# A nanobody against ribosomal protein uS8

The surface this nanobody covers on small ribosomal subunit protein uS8 is a stretch of β-strands bordered by loops and helices, where hydrophobic side chains lie among charged ones.

Target sequence: MYTDPIADYLTRVRNAVAANHKVVEIPASNLKKEITKILFDQGYILSYKFEQNTVQGSIKIALKYDKDTKEPVIKDIQRISKPGLRKYAGAAKLPRILNGLGIAIVSTSKGLMTGKQAKQLNVGGEVICYVY

Starting nanobody: QVQLQESGGGLVQAGGSLRLSCAASGSIYSVYIMGWYRQAPGKQRELVAHSTIRGRTNYADSVKGRFTISRDNAKNTVYLQMNSLKPEDTAVYYCNALILLRSGILYEYWGQGTQVTVSS

Co-folded model of the target and the binder:
Amino acid sequence: MYTDPIADYLTRVRNAVAANHKVVEIPASNLKKEITKILFDQGYILSYKFEQNTVQGSIKIALKYDKDTKEPVIKDIQRISKPGLRKYAGAAKLPRILNGLGIAIVSTSKGLMTGKQAKQLNVGGEVICYVY
Amino acid sequence: QVQLQESGGGLVQAGGSLRLSCAASGSIYSVYIMGWYRQAPGKQRELVAHSTIRGRTNYADSVKGRFTISRDNAKNTVYLQMNSLKPEDTAVYYCNALILLRSGILYEYWGQGTQVTVSS
Repeated sequence: MYTDPIADYLTRVRNAVAANHKVVEIPASNLKKEITKILFDQGYILSYKFEQNTVQGSIKIALKYDKDTKEPVIKDIQRISKPGLRKYAGAAKLPRILNGLGIAIVSTSKGLMTGKQAKQLNVGGEVICYVY
Repeated sequence: QVQLQESGGGLVQAGGSLRLSCAASGSIYSVYIMGWYRQAPGKQRELVAHSTIRGRTNYADSVKGRFTISRDNAKNTVYLQMNSLKPEDTAVYYCNALILLRSGILYEYWGQGTQVTVSS
């Protein structure tokens, strides 16, 4: 099996940012939509739109760049994975990313959220990626 | 159990150079971010430089052009080459790493620190 839909999503975003594209379009899924909402809420992307242009639908993301330097706002976005192993971490053991400069996106029983949000709700989960 | 072992600190004259290293050991699956922070007496700890698993680097403005971070992923080791050192670089330098353990836990670790003193 060569597919990890979350890794594919993150790679498409990373590649589009590296190529200085204004928009990236990615096949939709519920988990990808949740990640997209977090990226917008945390200020990493300019905007997004969910389109039902196919049965699966698509996600259009307007990528964000610094107006003066032209550098992307997303500096790095990285899938956290270990084949064959998924591990719940308690709220107290959720990591800070770059001492707070970035965010962790965490899958919890209460949904997908940032590591900071999970700590505030005192819920644990699995870190699926980080962004900074 | 993870340990970050720092080395390379010491006393050096202004204008001189030092090379810090930090090796991560333990039940490590991947090291995603490694880097250096520093803390001078009476000041807050500040970022110096970091390097990600994809090779992306970032530097504090105060050290750009003088310091170079590099890493050896096979050894889980990060290096900080510090050139053109100034008395204001005097601080305890801490290794910092974001590590995915073989158990699947992702956590942030800190070294014990190594003293760098730059005499005028």

Residues are numbered sequentially along each chain, not by an antibody scheme. All structures and binding effects here are computed, not measured. Each variant is built from and compared with the baseline, the best design so far.

## The CDR loops across the strands

The binder's CDR2 Thr52 rests against target Tyr132. Would you regret ordering T52F? Probably: predicted binding is far worse. No reliable pose emerges, so we can only infer that a bulky ring is hard to accommodate in this particular background.

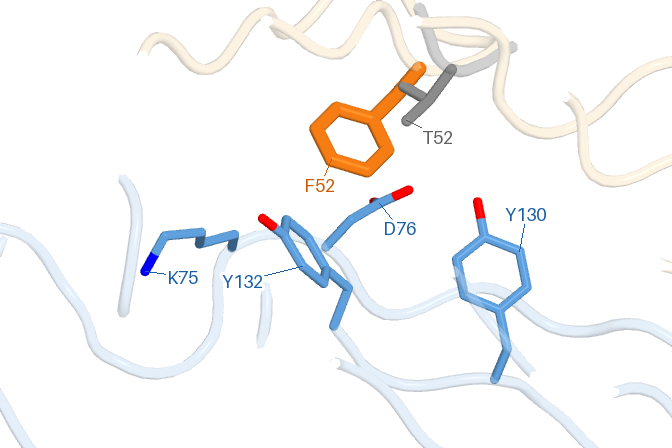
T52F, with the old side chain gray, the new one orange, and target Lys75, Asp76, Tyr130 and Tyr132 blue. Here and below, any dashes link polar atoms that lie close in one sampled model; the discussion ignores those that don't recur across predictions.

In CDR1, Tyr29 touches target Lys82; in CDR3, Leu106 covers target Ile80, Pro95 and Val127, and Tyr107 meets target Lys93. Might Y29P+L106I+Y107R bind more poorly? Yes, much poorer binding is expected. The binder cannot be placed with confidence, and no single substitution can be blamed.

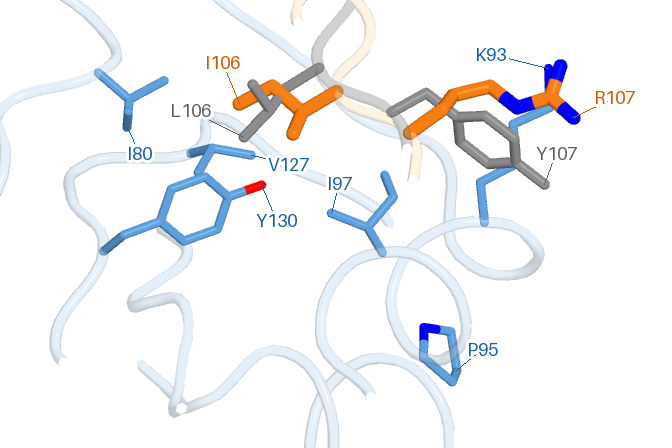
L106I and Y107R near target Ile80, Lys93, Pro95 and Val127.

How would L106P alone, over that hydrophobic patch of target Ile80, Pro95 and Val127, affect the bound state? Its predicted stability barely changes, and the baseline stays. The pose shifts, leaving proline on Ile80 only. CDR1 loses contacts, while framework Tyr37 gains a hydrogen bond to the target's Leu98 backbone and framework Leu47 reaches target Leu101. Gains and losses may cancel.

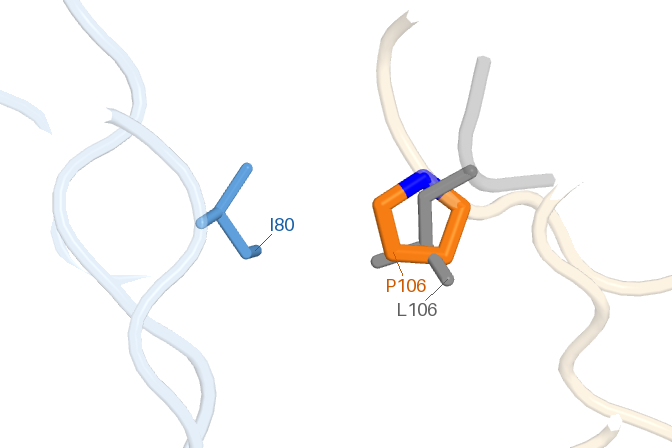
L106P beside target Ile80, with the old binder laid onto the new pose.

CDR3 Glu108 forms a salt bridge with target Arg96. Could E108D give a tighter hold? No, the modelled hold is looser. The pose is uncertain, but aspartate is one carbon shorter and may not reach the arginine.

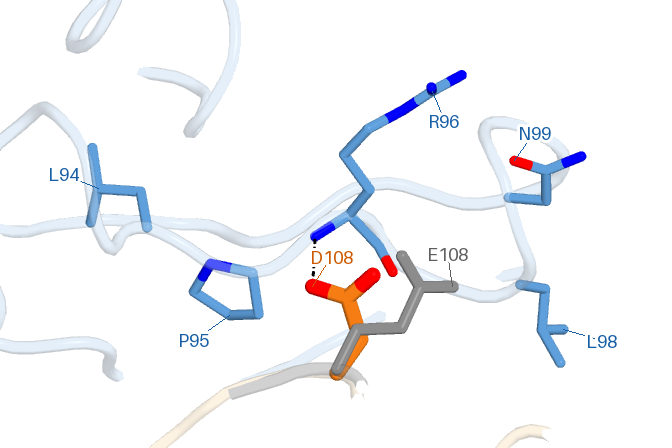
E108D near target Arg96, Leu98 and Asn99.

CDR1 Tyr32 lies across target Gln78, Ile80 and Tyr130. Does Y32F lose affinity? Yes, the predicted loss is large, with no dependable pose. Only a hydroxyl is removed, which suggests a polar role for it, although the baseline's contacts show none.

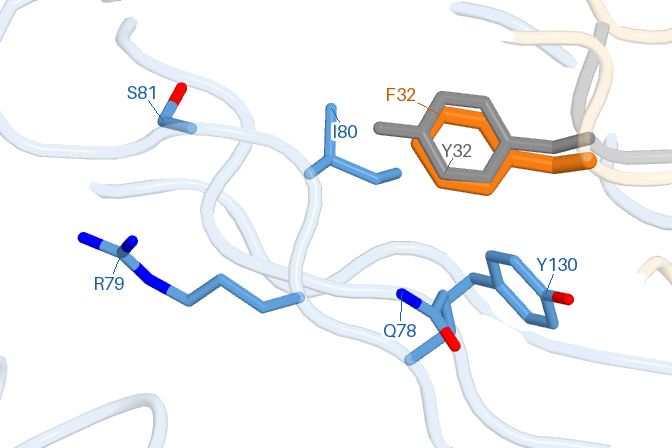
Y32F near target Gln78, Ile80 and Tyr130.

## The basic residues around the site

CDR2 Arg54 sits against the like-charged target Arg14, and the binder's Tyr107 against target Lys93. Should you expect R54Q+Y107Q to leave binding intact, or change it? The prediction is a change much for the worse, without a settled pose. Any relief of repulsion is perhaps outweighed by lost packing at either position.

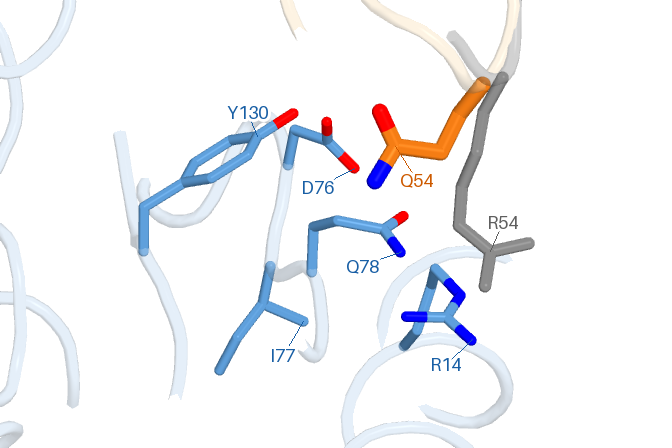
R54Q near target Arg14 and Asp76, with the variant laid onto the earlier pose.

CDR3 Ile105 only grazes target Lys87, while the binder's Glu108 pairs with target Arg96. Is I105D+E108Q an order you would regret? Probably, as computed binding falls sharply. No clear pose forms; neutralising the salt bridge or putting a charge at 105 could each be responsible.

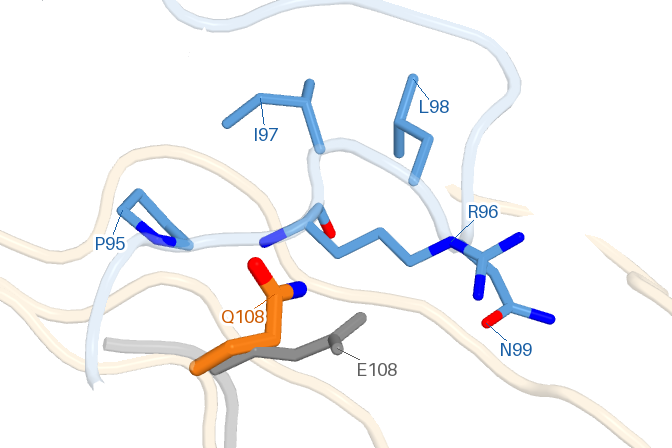
E108Q near target Arg96, Leu98 and Asn99.

CDR1 Ile33 contacts target Leu98 and Tyr130, binder Thr52 meets target Tyr132, and binder Ile105 brushes target Lys87. Might I33V+T52F+I105L bind more poorly? No, it is predicted to bind better, and it becomes the baseline.

Val33 keeps the same partners, Phe52 spans target Asp76 and Tyr132, and Leu105 settles onto target Lys87 and Ala89. The binder's Tyr32 and Tyr37 gain hydrogen bonds to the target backbone, though its Arg102 loses one. Since T52F alone fares badly, its effect appears to depend on its companions; the smaller valine may make room for the ring.

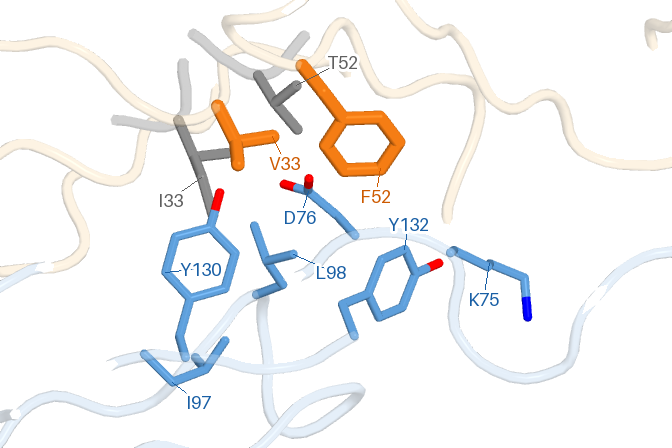
T52F and I33V near target Asp76, Leu98, Tyr130 and Tyr132.

## CDR3 and the Ile80 patch

The binder's Tyr29 now leans on target Leu85, its Leu100 skims target Ile80 and Leu85, and its Leu106 covers target Ile80 and Pro95. What does Y29I+L100M+L106Y do to the bound state? It strongly destabilises the modelled complex, leaving no trustworthy pose. Tyrosine may be too bulky at 106, but that substitution is not isolated.

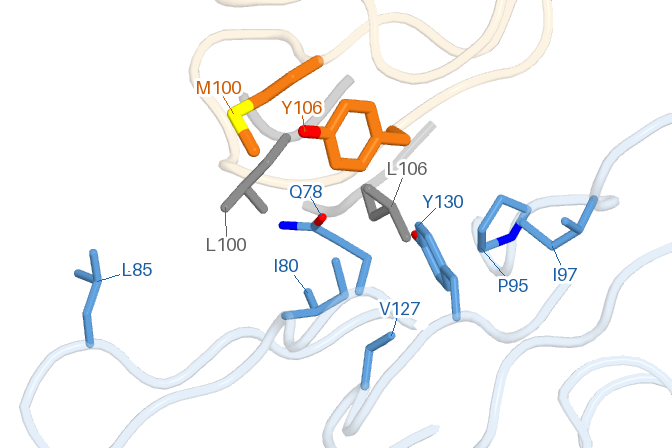
L106Y and L100M near target Ile80, Leu85 and Pro95.

Binder Leu105 rests on target Lys87 and Ala89, and neighbouring Leu106 on target Ile80 and Pro95. Could L105A+L106F tighten the hold? No, a far looser hold is predicted. Phe106 adds target Val127 to its partners, but Ala105 makes no lasting contact. The ring seemingly cannot make up for the lost leucine packing, and may carry its own cost.

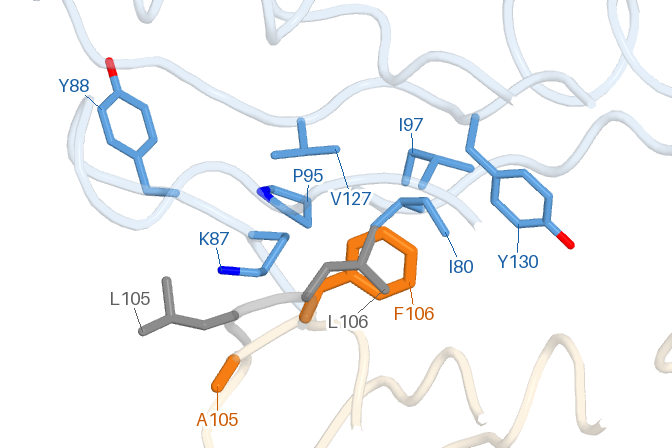
L106F and L105A near target Ile80, Lys87, Pro95 and Val127.

Binder Glu108 now bonds to the backbone of target Leu98 and Asn99 as well as pairing with Arg96, while binder Leu106 remains on target Ile80 and Pro95. Does L106I+E108R lose affinity? Yes, predicted affinity drops steeply and the pose is unresolved. Arginine would plausibly repel Arg96, and its side chain cannot accept hydrogen bonds from backbone amides.

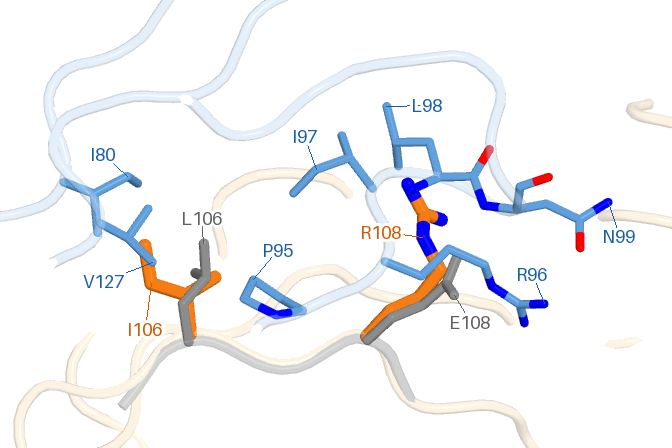
L106I and E108R near target Ile80, Pro95 and Arg96, with the variant laid onto the earlier pose.

Take the same binder residues, Leu106 on the hydrophobic patch and Glu108 on the target's Arg96 loop. Should L106P+E108D leave binding intact, or change it? It changes predicted binding for the better, and both substitutions join the baseline.

Pro106 lies against target Ile80 and Tyr130, with a backbone hydrogen bond to the latter. Asp108 gives up the salt bridge but keeps the bonds to the loop backbone. Elsewhere, binder Arg54 gains a salt bridge with target Asp76, while CDR1 sheds some contacts. Neither substitution helps the starting design alone, so the benefit probably depends on their pairing or on the substitutions already adopted.

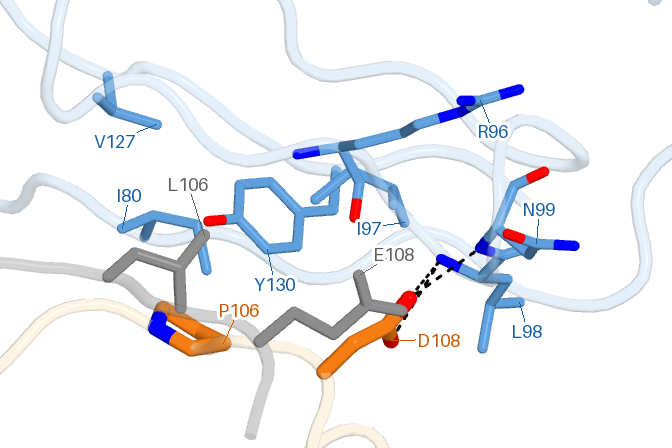
E108D and L106P near target Ile80, Leu98, Asn99 and Tyr130.

## The Asp76 and Lys93 sides of the interface

Binder Phe52 touches target Lys75 and Tyr132, binder Pro106 meets target Ile80 and Tyr130, and binder Tyr107 lies on target Pro95 while bonding to the Lys93 backbone. Would ordering F52T+P106L+Y107E be cause for regret? Probably: modelled binding is much weaker. The restored threonine and leucine still make contact, but Glu107 hardly reaches Pro95, and the hydrogen bonds from 106 and 107 vanish along with Arg54's salt bridge. Any of these losses could contribute.

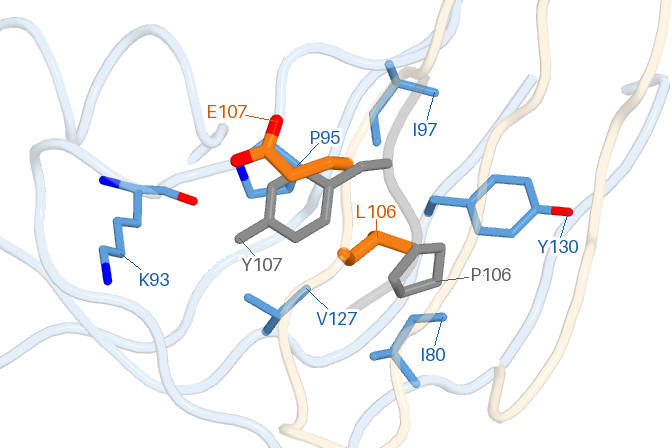
P106L and Y107E near target Ile80, Lys93, Pro95 and Tyr130.

Binder Arg54 pairs with target Asp76 beside Arg14, and the backbone of CDR3 Gly104 bonds to target Lys87. Might R54A+G104D bind more poorly? Yes, far poorer binding is expected. Asp104 keeps the backbone bond, whereas Ala54 loses steady contact and framework Tyr37 lets go of target Leu98 and Asn99. The missing salt bridge is a likely cause, though Asp104 may share the blame.

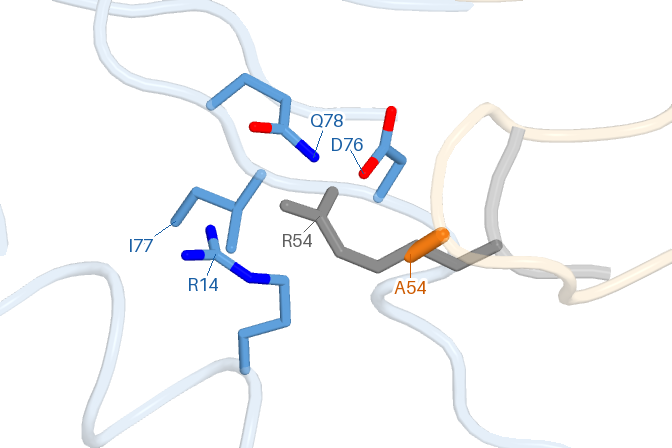
R54A near target Arg14 and Asp76.

Binder Tyr107 links the target's Lys93 backbone and Pro95 ring. How would you characterise the impact of Y107D? The computed bound state is greatly destabilised. Aspartate only brushes target Pro95 and Arg96, and binder Arg54 loses its salt bridge. Despite the positive charges nearby, this position seems to need ring packing more than an acid.

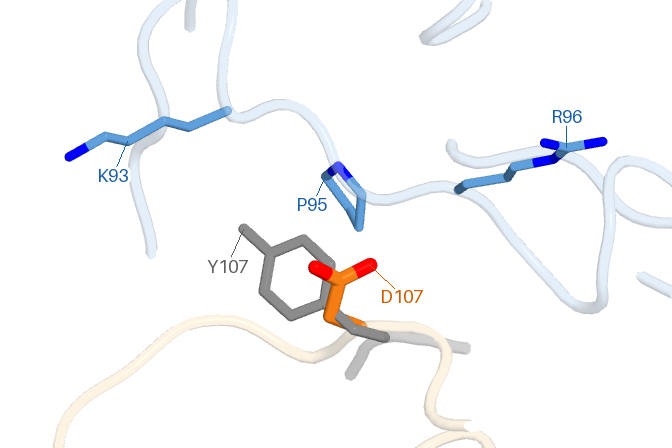
Y107D near target Lys93, Pro95 and Arg96.

## CDR3 between Lys87 and Pro95

CDR3 Leu100 makes only glancing contact with target Lys87. Could L100R give a tighter hold? Yes, the predicted hold is tighter, and this variant becomes the baseline. Arginine also just grazes Lys87, and binder Gly104 loses its backbone bond to that residue, so the contacts do not explain the gain.

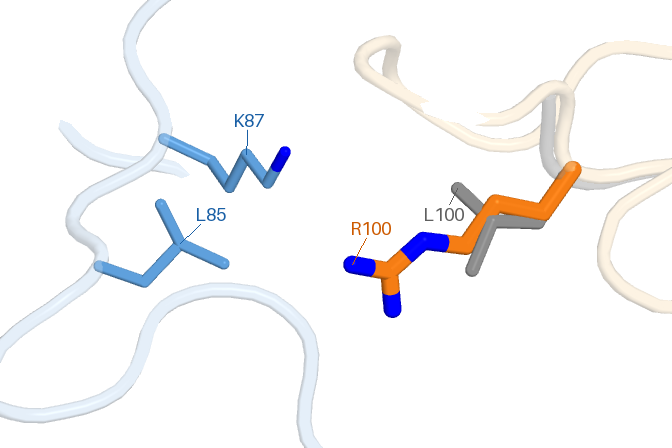
L100R near target Leu85 and Lys87.

Binder Tyr107 still covers target Pro95 and bonds to the Lys93 backbone. Does Y107H lose affinity? No, predicted affinity is about the same, and the baseline keeps tyrosine. Histidine drops the hydrogen bond but stays against Pro95, suggesting that the flat ring matters more than the hydroxyl.

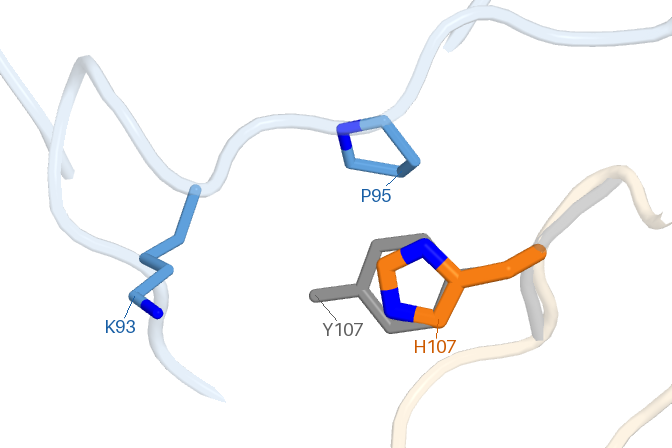
Y107H near target Lys93 and Pro95.

Binder Arg54 contacts target Arg14 and Asp76, while binder Leu105 lies on target Lys87 and Val127. Should you expect R54E+L105H to preserve binding, or change it? Predicted binding changes greatly for the worse, and no convincing pose remains. Glutamate may repel Asp76, and histidine may be a poor replacement for leucine's nonpolar surface.

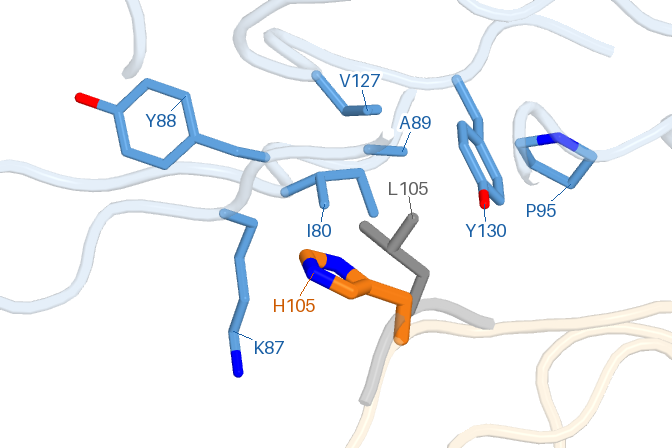
L105H near target Lys87, Ala89 and Val127, with the variant laid onto the earlier pose.

## The whole interface

The best design carries I33V+T52F+L100R+I105L+L106P+E108D. It is predicted to bind far better than the start, with a confidently modelled interface.

Final nanobody: QVQLQESGGGLVQAGGSLRLSCAASGSIYSVYVMGWYRQAPGKQRELVAHSFIRGRTNYADSVKGRFTISRDNAKNTVYLQMNSLKPEDTAVYYCNALIRLRSGLPYDYWGQGTQVTVSS

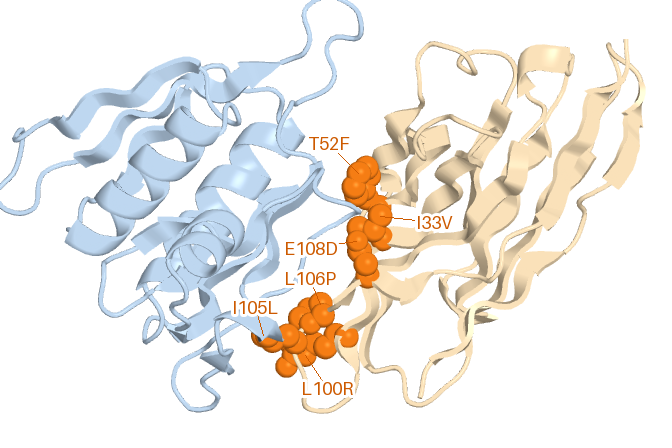
The final complex, with the target pale blue, the binder pale orange and the side chains that differ from the start as orange spheres.

The predictions favor a CDR3 that combines nonpolar packing with backbone hydrogen bonds. That means leucine at 105 against target Lys87 and Val127, proline at 106 on target Ile80 and Tyr130, a flat ring at 107 over target Pro95, and an acid at 108 facing the backbone of target Leu98 and Asn99. Arginine is favored at 100, for unclear reasons.

Outside CDR3, they favor keeping tyrosine at 32, valine at 33 together with phenylalanine at 52 around target Tyr132, and arginine at 54 paired with target Asp76. Framework Tyr37, Leu47 and Trp110 help cover the target loop from Leu98 to Leu101.

The predictions argue against an acid at 107 or removing the hydroxyl at 32. Less directly, they also disfavor replacing Arg54, losing the negative charge at 108, small or polar residues at 105, and aromatic ones at 106. The binder's Phe52, Pro106 and Asp108 are favored only in combinations, so keep them with the substitutions that accompany them.